Design review: a helical minibinder for a NifB/NifX family protein

The starting design is a 93-residue minibinder that lays its first two helices against a NifB/NifX family molybdenum-iron cluster-binding protein from an uncultured Cohaesibacter species. All structures and outcomes described here come from computation, and none has been measured.

Target sequence, possibly a single domain: MKIAISTTGNDLSAPVEPKFGRTPYFLIFDTETNTFELIENTMREATGGAGIKAAETIVKRKAQCVITGDCGPKALHALKRSGIKILSAKDVLVSEAIDLCHSNALIEL

Starting binder sequence: SEENEEKMRRYLRKARNAIRQLRRLVRELKRMPNAPEEEKRRIKRNIRLAEEFALEYLEVARRHAPSEELRERIRRIKERLRRYTERVLEEMQ

A model of the two together, with the target as the first chain:
């Protein structure tokens, strides 16, 4: 399963980023191989549609789940329409979010 | 216990995969001596992340190791990994 996590891209001890469309990076983690890909969110500074563009990036990478602090309504709708689960992780480290996702301990938006 | 030893082995496999990814990223960096500095910084960031995953998996494995000898072996692997990554990043400045 592939999980996309909103992150600063600096380290796993940083909190999950609070805003899906404005996060600097997405960490795409493959739970079967335990490998990752770090994807820059190049549209995070867009005056409009940042969340939609971020959602397109996640869909293209075939992630099945997104972990973020919060998600705007347009991005949320786009992700759900594509069959992608969105989980909220406020005040949670990136490393912890991966573990909590495995145990179904995160709240679905 | 047998459950603890199984968990140790599972996390050693996870660590091995992360280290394999780290070595692949190191090779990628070495193939690009003339790459733009921004691209080199991106790969170095990924190297540090791969190291962090490996060290975290090794620590879980260490905590579940059934003997002090195995815990010490895992600790030494962690130290060698840290020193290897530091040397690579210093050499590729």
């Amino acid at each position: 399963m592939k999980i996309a996590i909103s992150t600063t891209g600096n380290d796993l001890s940083a909190p999950v980023e609070p805003k899906f469309g404005r996060t600097p990076y997405f960490l795409i983690f493959d739970t079967e191989t335990n490998t990752f890909e770090l994807i820059e969110n190049t549209m995070r500074e867009a005056t409009g549609g940042a969340g939609i563009k971020a959602a397109e990036t996640i869909v293209k990478r075939k992630a099945q789940c997104v972990i973020t602090g919060d998600c705007g309504p347009k991005a949320l709708h786009a992700l759900k329409r594509s069959g992608i689960k969105i989980l909220s992780a406020k005040d949670v480290l990136v490393s912890e979010a991966i573990d909590l996702c495995h145990s179904n301990a995160l709240i679905e938006l | 216990s047998e459950e603890n030893e199984e968990k140790m082995r599972r996390y050693l496999r996870k660590a091995r995969n992360a280290i394999r990814q780290l070595r692949r990223l190191v090779r990628e960096l070495k193939r690009m001596p003339n790459a733009p500095e921004e691209e080199k910084r991106r790969i170095k960031r990924n190297i540090r992340l791969a190291e962090e995953f490996a060290l975290e998996y090794l620590e879980v494995a260490r905590r579940h190791a059934p003997s002090e000898e195995l815990r010490e072996r895992i600790r030494r692997i962690k130290e060698r990994l840290r020193r290897y990554t530091e040397r690579v990043l210093e050499e590729m400045q």

Helix 1 follows a target strand and the loop before it. Binder Lys14 hydrogen-bonds to target Asn34, while binder Asn17 and Gln21 bond to the backbone of target Thr33 and Phe36, respectively. On helix 2, Phe53 sits among target Leu12, Leu27, Phe29, Phe36 and Ile98. Binder Asn46, Leu49 and Ala50 also cover target Phe36, and Arg45 lies against target Tyr25 and Leu38. Binder Glu38, Glu52 and Glu56 sit near like charges, the target's Glu40, Asp11 and Asp99.

Every substitution below is in the binder. Each design is made from, and compared with, the baseline, meaning the best design up to that point.

1. Arg45Phe + Glu56Gln gives a poorer predicted binder. Arg45 had rested on target Tyr25 and Leu38, and Glu56 near target Asp99, but the variant cannot be placed with confidence. Losing the long, polar arginine may be the cost, though the two substitutions cannot be separated.

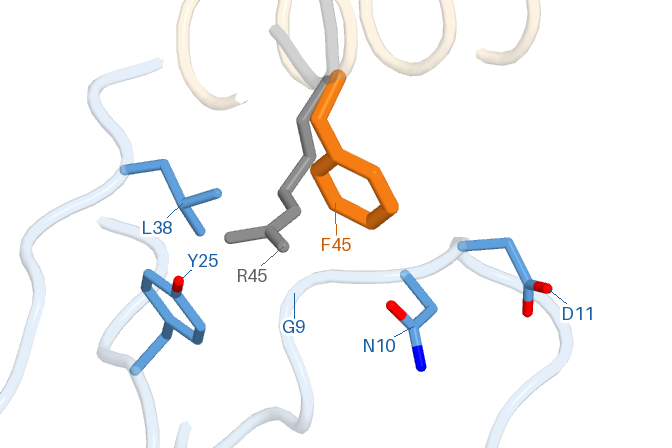
Arg45Phe overlaid on the baseline pose, with the old side chain in gray, the new one in orange and target residues, including Tyr25 and Leu38, in blue. Only one of the repeated predictions is pictured each time, with dashes for its possible hydrogen bonds; a bond that most other predictions lack is treated as absent in the text.

2. Leu49Ile is predicted to be tolerated, with no real gain. Leucine touches target Asp11, Leu12, Phe36 and Leu38, whereas isoleucine keeps only Phe36. This suggests that covering Phe36 is the position's main job. The baseline retains leucine.

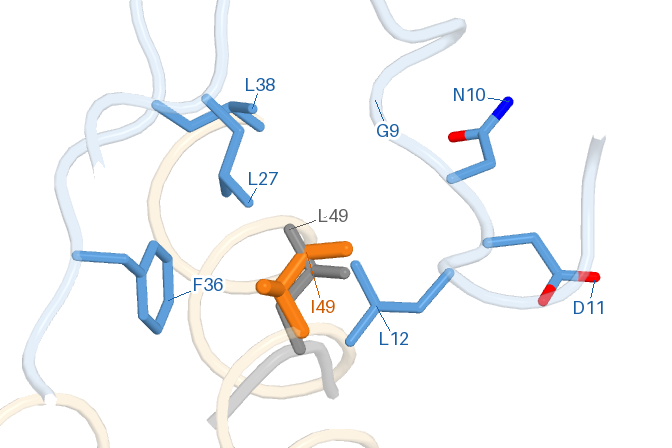
Leu49Ile with target Asp11, Leu12, Phe36 and Leu38.

3. Glu56Ser leaves the modelled interface about as good as before. Serine removes the negative charge beside target Asp99 but makes no lasting contact of its own. Relieving that repulsion is apparently not enough, and the baseline stands.

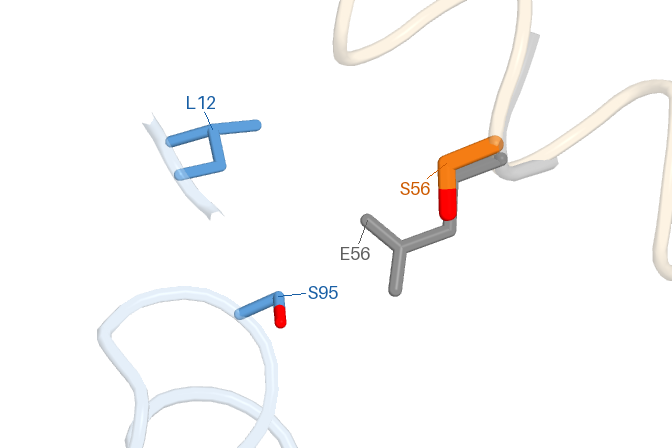
Glu56Ser with target Leu12 and Ser95.

4. Gln21Asn is expected to reduce affinity sharply. Glutamine lies across target Thr35 and Phe36 and bonds to the Phe36 backbone, while the variant has no reliable pose. Asparagine offers the same amide on a side chain one carbon shorter, so it probably cannot reach the strand.

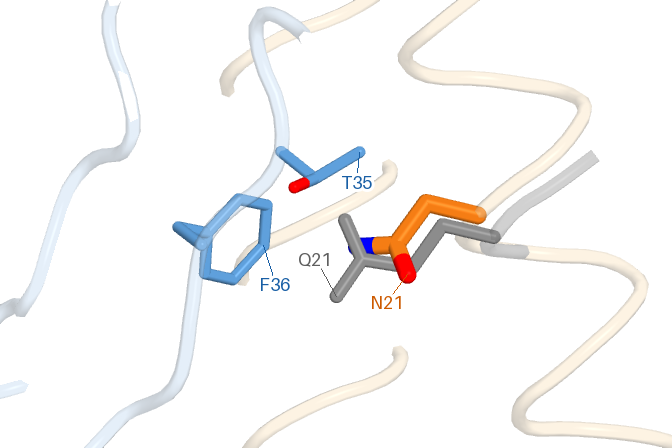
Gln21Asn with target Thr35 and Phe36.

5. With Gln21Ala, the modelled interface deteriorates severely, and the binder's placement is again uncertain. A methyl group cannot form the hydrogen bond to target Phe36 and offers little surface to Thr35. Alanine suits a helix well, so the lost contacts are the likelier cause.

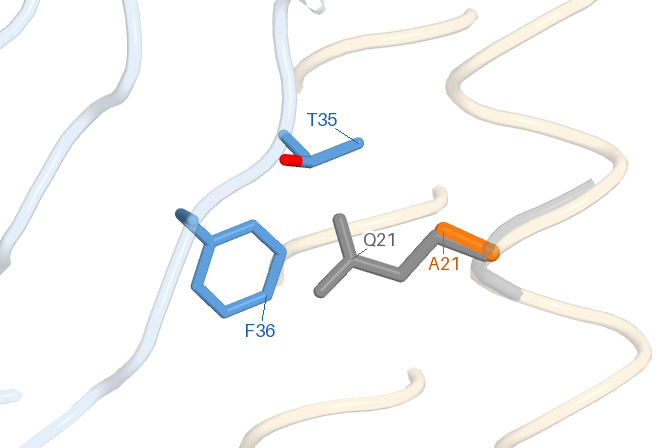
Gln21Ala overlaid on the baseline pose, with target Thr35 and Phe36.

6. Glu56His is predicted to be advantageous and becomes the baseline. Where glutamate faced target Asp99 with a like charge, histidine hydrogen-bonds to it. Elsewhere, binder Tyr57 gains a bond to target His102, and binder Lys14 comes to rest on His102 while losing its bond to target Asn34. Since serine brought no benefit, the gain probably comes from giving Asp99 a partner.

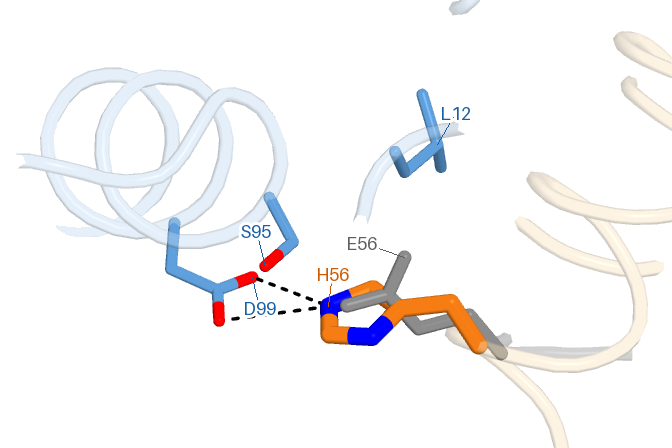
Glu56His with target Leu12, Ser95 and Asp99.

7. Glu52Gly + Tyr57Phe + Val60Ala yields a better predicted binder, and all three are carried forward. Glycine gives up glutamate's packing on target Asp11 and Leu12 and its bond to the Leu12 backbone, but also removes the repulsion with Asp11. Phe57 trades tyrosine's contacts with target His102 for packing on target Phe29. Position 60 makes no steady contact in either form. Binder Lys14 leaves His102 and regains its bond to target Asn34, and binder Leu49 loses touch with Leu12. Charge relief and aromatic packing are both plausible causes, but neither is isolated.

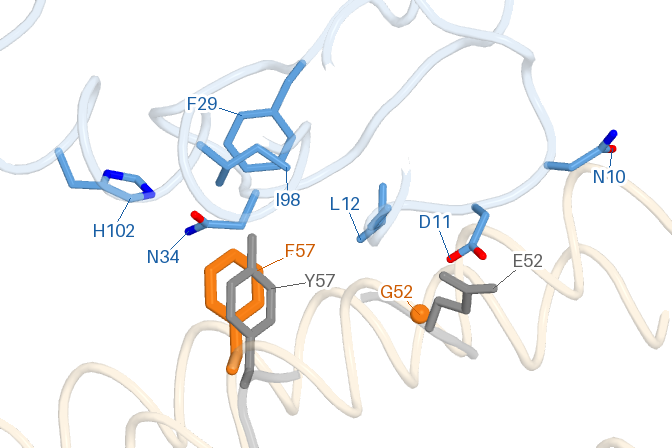
Tyr57Phe and Glu52Gly with target Asp11, Leu12, Phe29 and His102.

8. Gln21Ser is predicted to be highly damaging. Serine keeps none of glutamine's hold on target Thr35 and Phe36, the binder shifts, and its Asn17 loses the bond to the target Thr33 backbone. With every shorter replacement faring badly, Gln21 appears to anchor helix 1 through both its reach and its hydrogen bond.

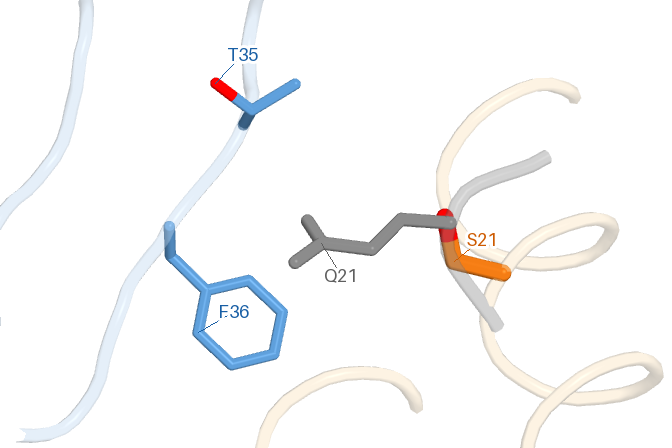
Gln21Ser with target Thr35 and Phe36.

9. Ala18Glu + Phe57Val makes a much poorer predicted binder, with no dependable pose. Ala18 had only grazed target Asn34, and Phe57 had packed on target Phe29. Glutamate may crowd the first site and valine may underfill the second, but this design cannot apportion the loss.

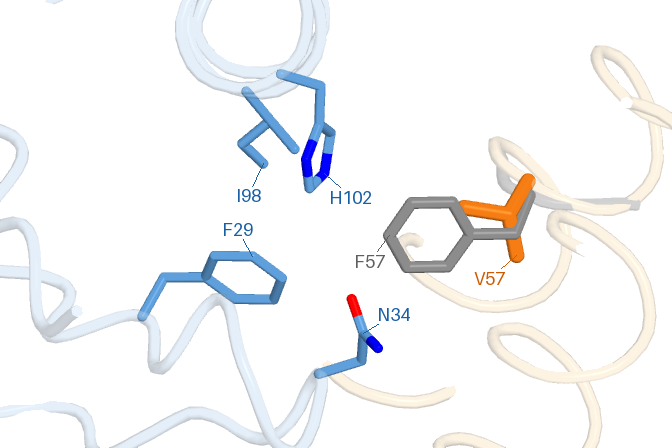
Phe57Val overlaid on the baseline pose, with target Phe29, Asn34, Ile98 and His102.

10. Gly52Tyr is expected to reduce affinity greatly. Glycine just brushes target Leu12, and with tyrosine the docking becomes uncertain. The flexible glutamate of the starting design fitted here, so the difficulty may be a broad, rigid ring so close to the target's loop.

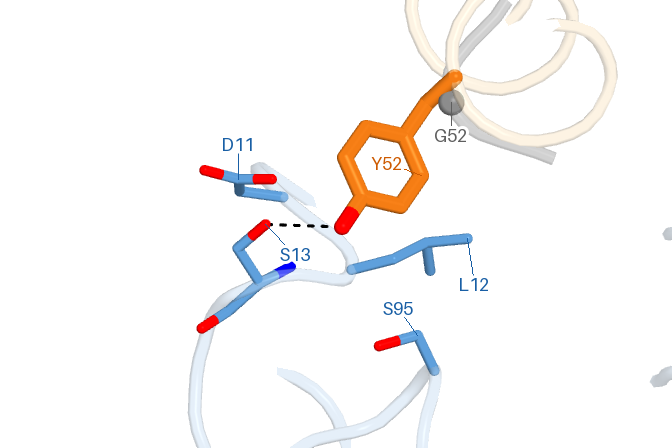
Gly52Tyr with target Asp11, Leu12, Ser13 and Ser95.

11. After Phe57Leu, the modelled interface deteriorates badly. Phenylalanine had packed against target Phe29, and the leucine variant finds no trustworthy pose. Leucine is also hydrophobic, which suggests that the site needs the reach and flat face of an aromatic ring.

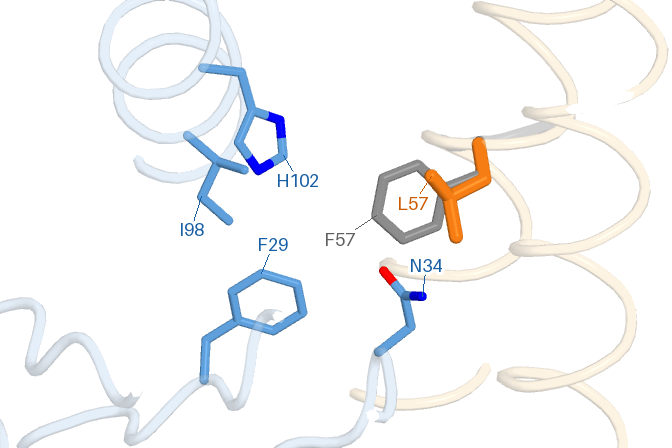
Phe57Leu with target Phe29, Asn34, Ile98 and His102.

12. Asn17Glu is expected to enhance affinity and joins the baseline. Asparagine bonded to the backbone of target Thr33, whereas the longer glutamate packs against target Asn34 and hydrogen-bonds to it. A carboxylate is a good acceptor for an asparagine amide, and glutamate also favors a helix more than asparagine does. Either property could contribute.

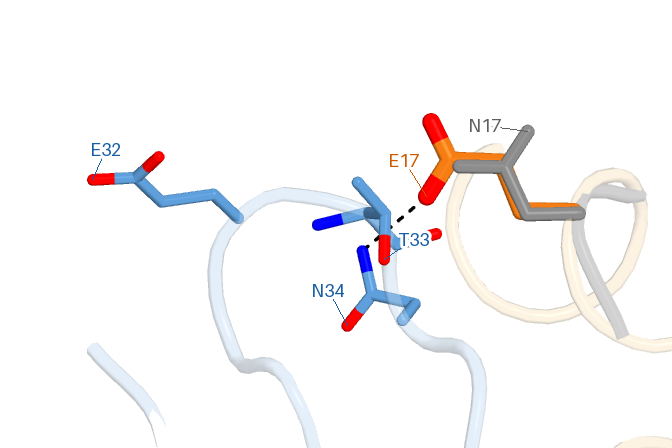
Asn17Glu with target Glu32, Thr33 and Asn34.

13. Glu17Pro + Arg45Lys + Asn46Phe is predicted to be very damaging. Proline still touches target Asn34 but loses the hydrogen bond, and may distort helix 1. Baseline Arg45 now packs on target Gly9, Tyr25 and Leu38 and bonds to Asn10 and Tyr25. Lysine keeps these contacts except those with Tyr25. Phe46 lies on target Leu38, whereas asparagine lay on Phe36. Binder His56 gains packing on target Asp99, while binder Lys14 loses its Asn34 bond. No single substitution can be blamed.

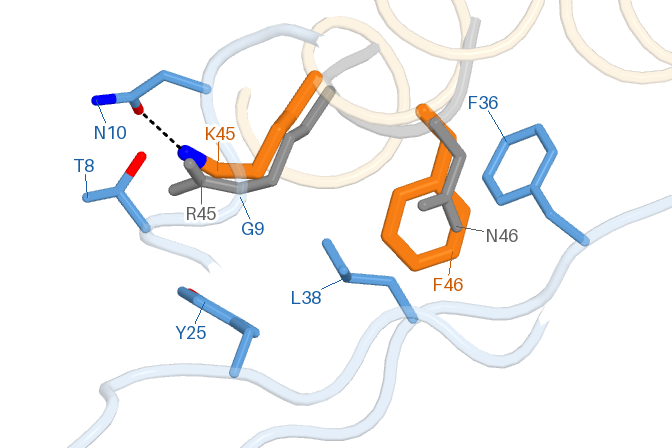
Arg45Lys and Asn46Phe with target Gly9, Asn10, Tyr25, Phe36 and Leu38.

14. Arg45Thr + Phe57Tyr produces a far poorer predicted binder. Threonine merely touches target Asn10, giving up arginine's hydrogen bonds and its packing on target Gly9, Tyr25 and Leu38. Tyr57 turns from target Phe29 to bond with His102, and binder Lys14 loses its bond to target Asn34. Earlier baselines accommodated Tyr57, so Arg45Thr is the stronger suspect, although it is not tested alone.

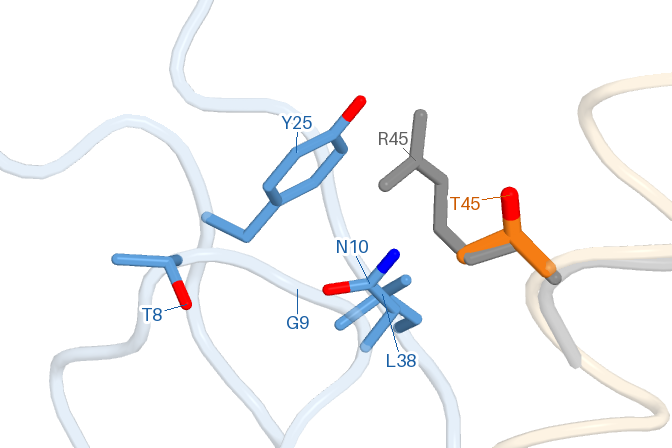
Arg45Thr with target Gly9, Asn10, Tyr25 and Leu38.

15. With Lys14Ala + Ala60Val, the modelled interface improves, and both enter the baseline. Ala14 stays against target Asn34 without lysine's hydrogen bond, and the restored Val60 lightly touches target Asp99, where alanine had no steady contact. Binder Tyr11 now bonds to Asp99 and packs on target His102, and binder His56 adds packing on Asp99, while Arg45 loses its packing on target Gly9. The pair may let the binder settle closer to the target helix, but their separate shares are unknown.

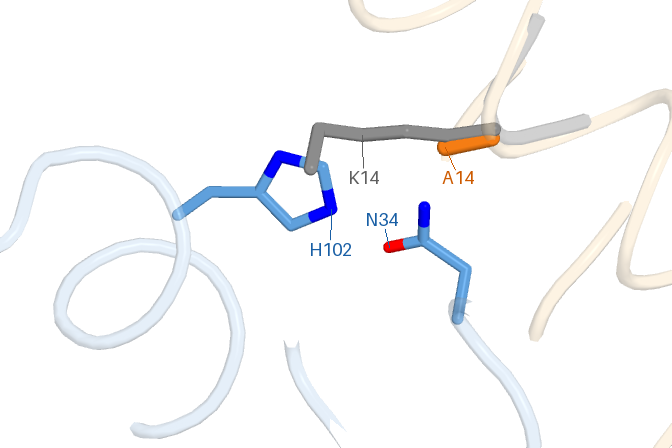
Lys14Ala with target Asn34 and His102.

16. Glu17Asn + His56Asp is expected to reduce affinity substantially. Asn17 returns to the backbone of target Thr33, abandoning glutamate's packing on Thr33 and Asn34 and its bond to Asn34. Histidine had packed on target Ser95 and Asp99 and bonded to Asp99, whereas aspartate only skims Leu12 and Ser95. Binder Tyr11 also loses its packing on target His102. Both substitutions remove residues that were advantageous when introduced alone, so both probably contribute.

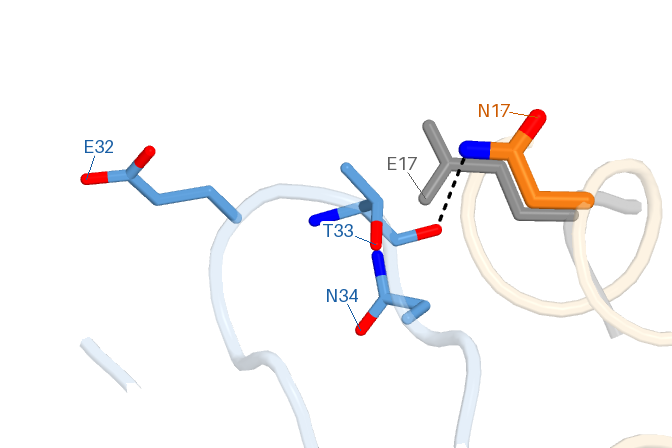
Glu17Asn with target Glu32, Thr33 and Asn34.

17. Phe57Val, this time alone, is predicted to be severely damaging. In this baseline the ring spans target Phe29, Ile98 and His102, and without it the binder cannot be confidently positioned. Valine is probably too short to bridge them, and could by itself account for the result of design 9.

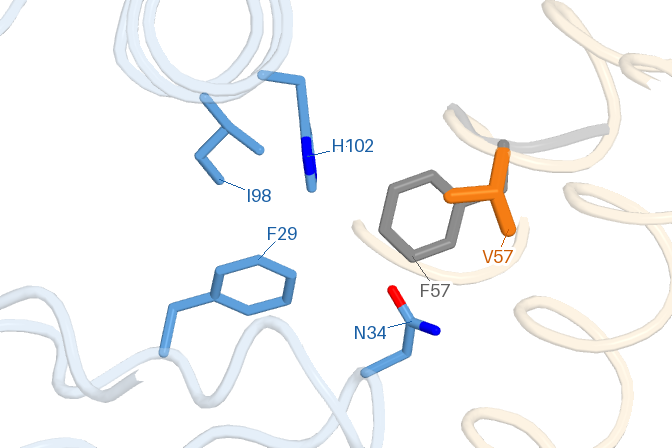
Phe57Val with target Phe29, Asn34, Ile98 and His102.

18. Under Glu17Asn + Ala50Leu + Gly52Val, the modelled interface deteriorates steeply, leaving no credible pose. In the baseline, Glu17 bonds to target Asn34, Ala50 lies against target Phe36, and Gly52 grazes target Leu12. Leucine may overfill the space beside Phe36 and branched valine may crowd the loop, but these effects cannot be separated from the loss of glutamate.

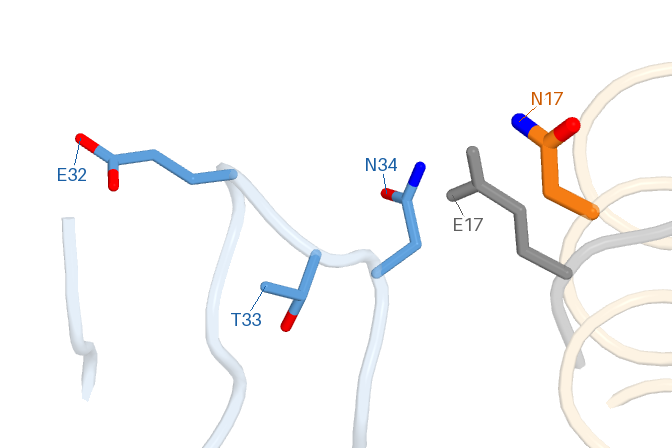
Glu17Asn with target Glu32, Thr33 and Asn34.

19. Phe57Ser is a much poorer predicted binder. Serine makes no persistent contact where phenylalanine packed on target Phe29, Ile98 and His102. A small polar group presumably leaves this largely hydrophobic patch uncovered, consistent with the need for a ring suggested by leucine and valine.

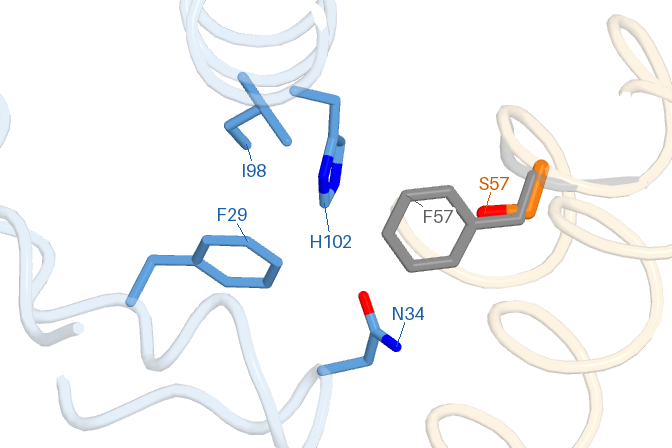
Phe57Ser with target Phe29, Asn34, Ile98 and His102.

The best overall is design 15, a far better predicted binder than the starting design, with a confidently modelled interface. It carries Lys14Ala + Asn17Glu + Glu52Gly + Glu56His + Tyr57Phe, and position 60 is back to its original valine.

Final binder sequence: SEENEEKMRRYLRAAREAIRQLRRLVRELKRMPNAPEEEKRRIKRNIRLAEGFALHFLEVARRHAPSEELRERIRRIKERLRRYTERVLEEMQ

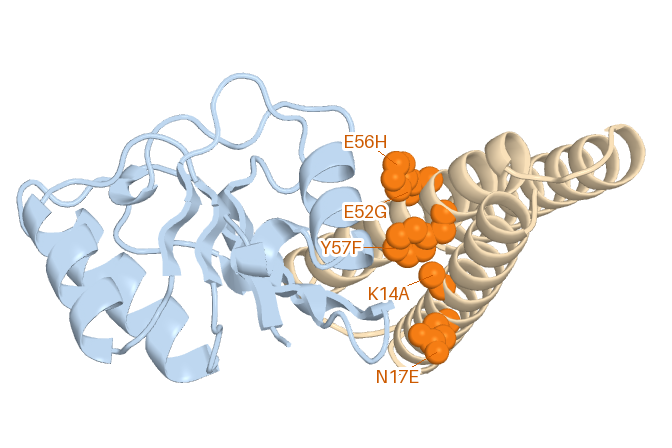
The final complex, with the target in pale blue, the binder in pale orange and side chains that differ from the start as orange spheres.

For this target, the predictions favor an aromatic center on helix 2. Binder Phe53, never varied, sits among target Leu12, Leu27, Phe29, Phe36 and Ile98, and binder Phe57 extends that cover to His102. Position 57 appears to need a ring, with phenylalanine in the best design and tyrosine in earlier baselines. Binder Asn46, Leu49 and Ala50 enclose target Phe36, and position 49 also tolerates isoleucine.

Around that center, the predictions favor polar side chains long enough to reach a specific partner: binder Gln21 for the target Phe36 backbone, Glu17 for target Asn34, and His56 for target Asp99. Binder Arg45, reaching target Gly9, Asn10 and Tyr25, also seems worth keeping, though it was only replaced alongside other substitutions. Binder Tyr11 adds a bond to Asp99 and joins binder Arg10 against target His102. Small residues at binder positions 14 and 52 suit the best design, but neither benefit is isolated.

The predictions argue against shortening Gln21, putting an aliphatic or small polar residue at 57, or placing a bulky ring at 52. Acidic residues facing target Asp99 also look unfavorable, and the modelled gain there comes with supplying a hydrogen-bond partner, since removing the charge alone makes little difference.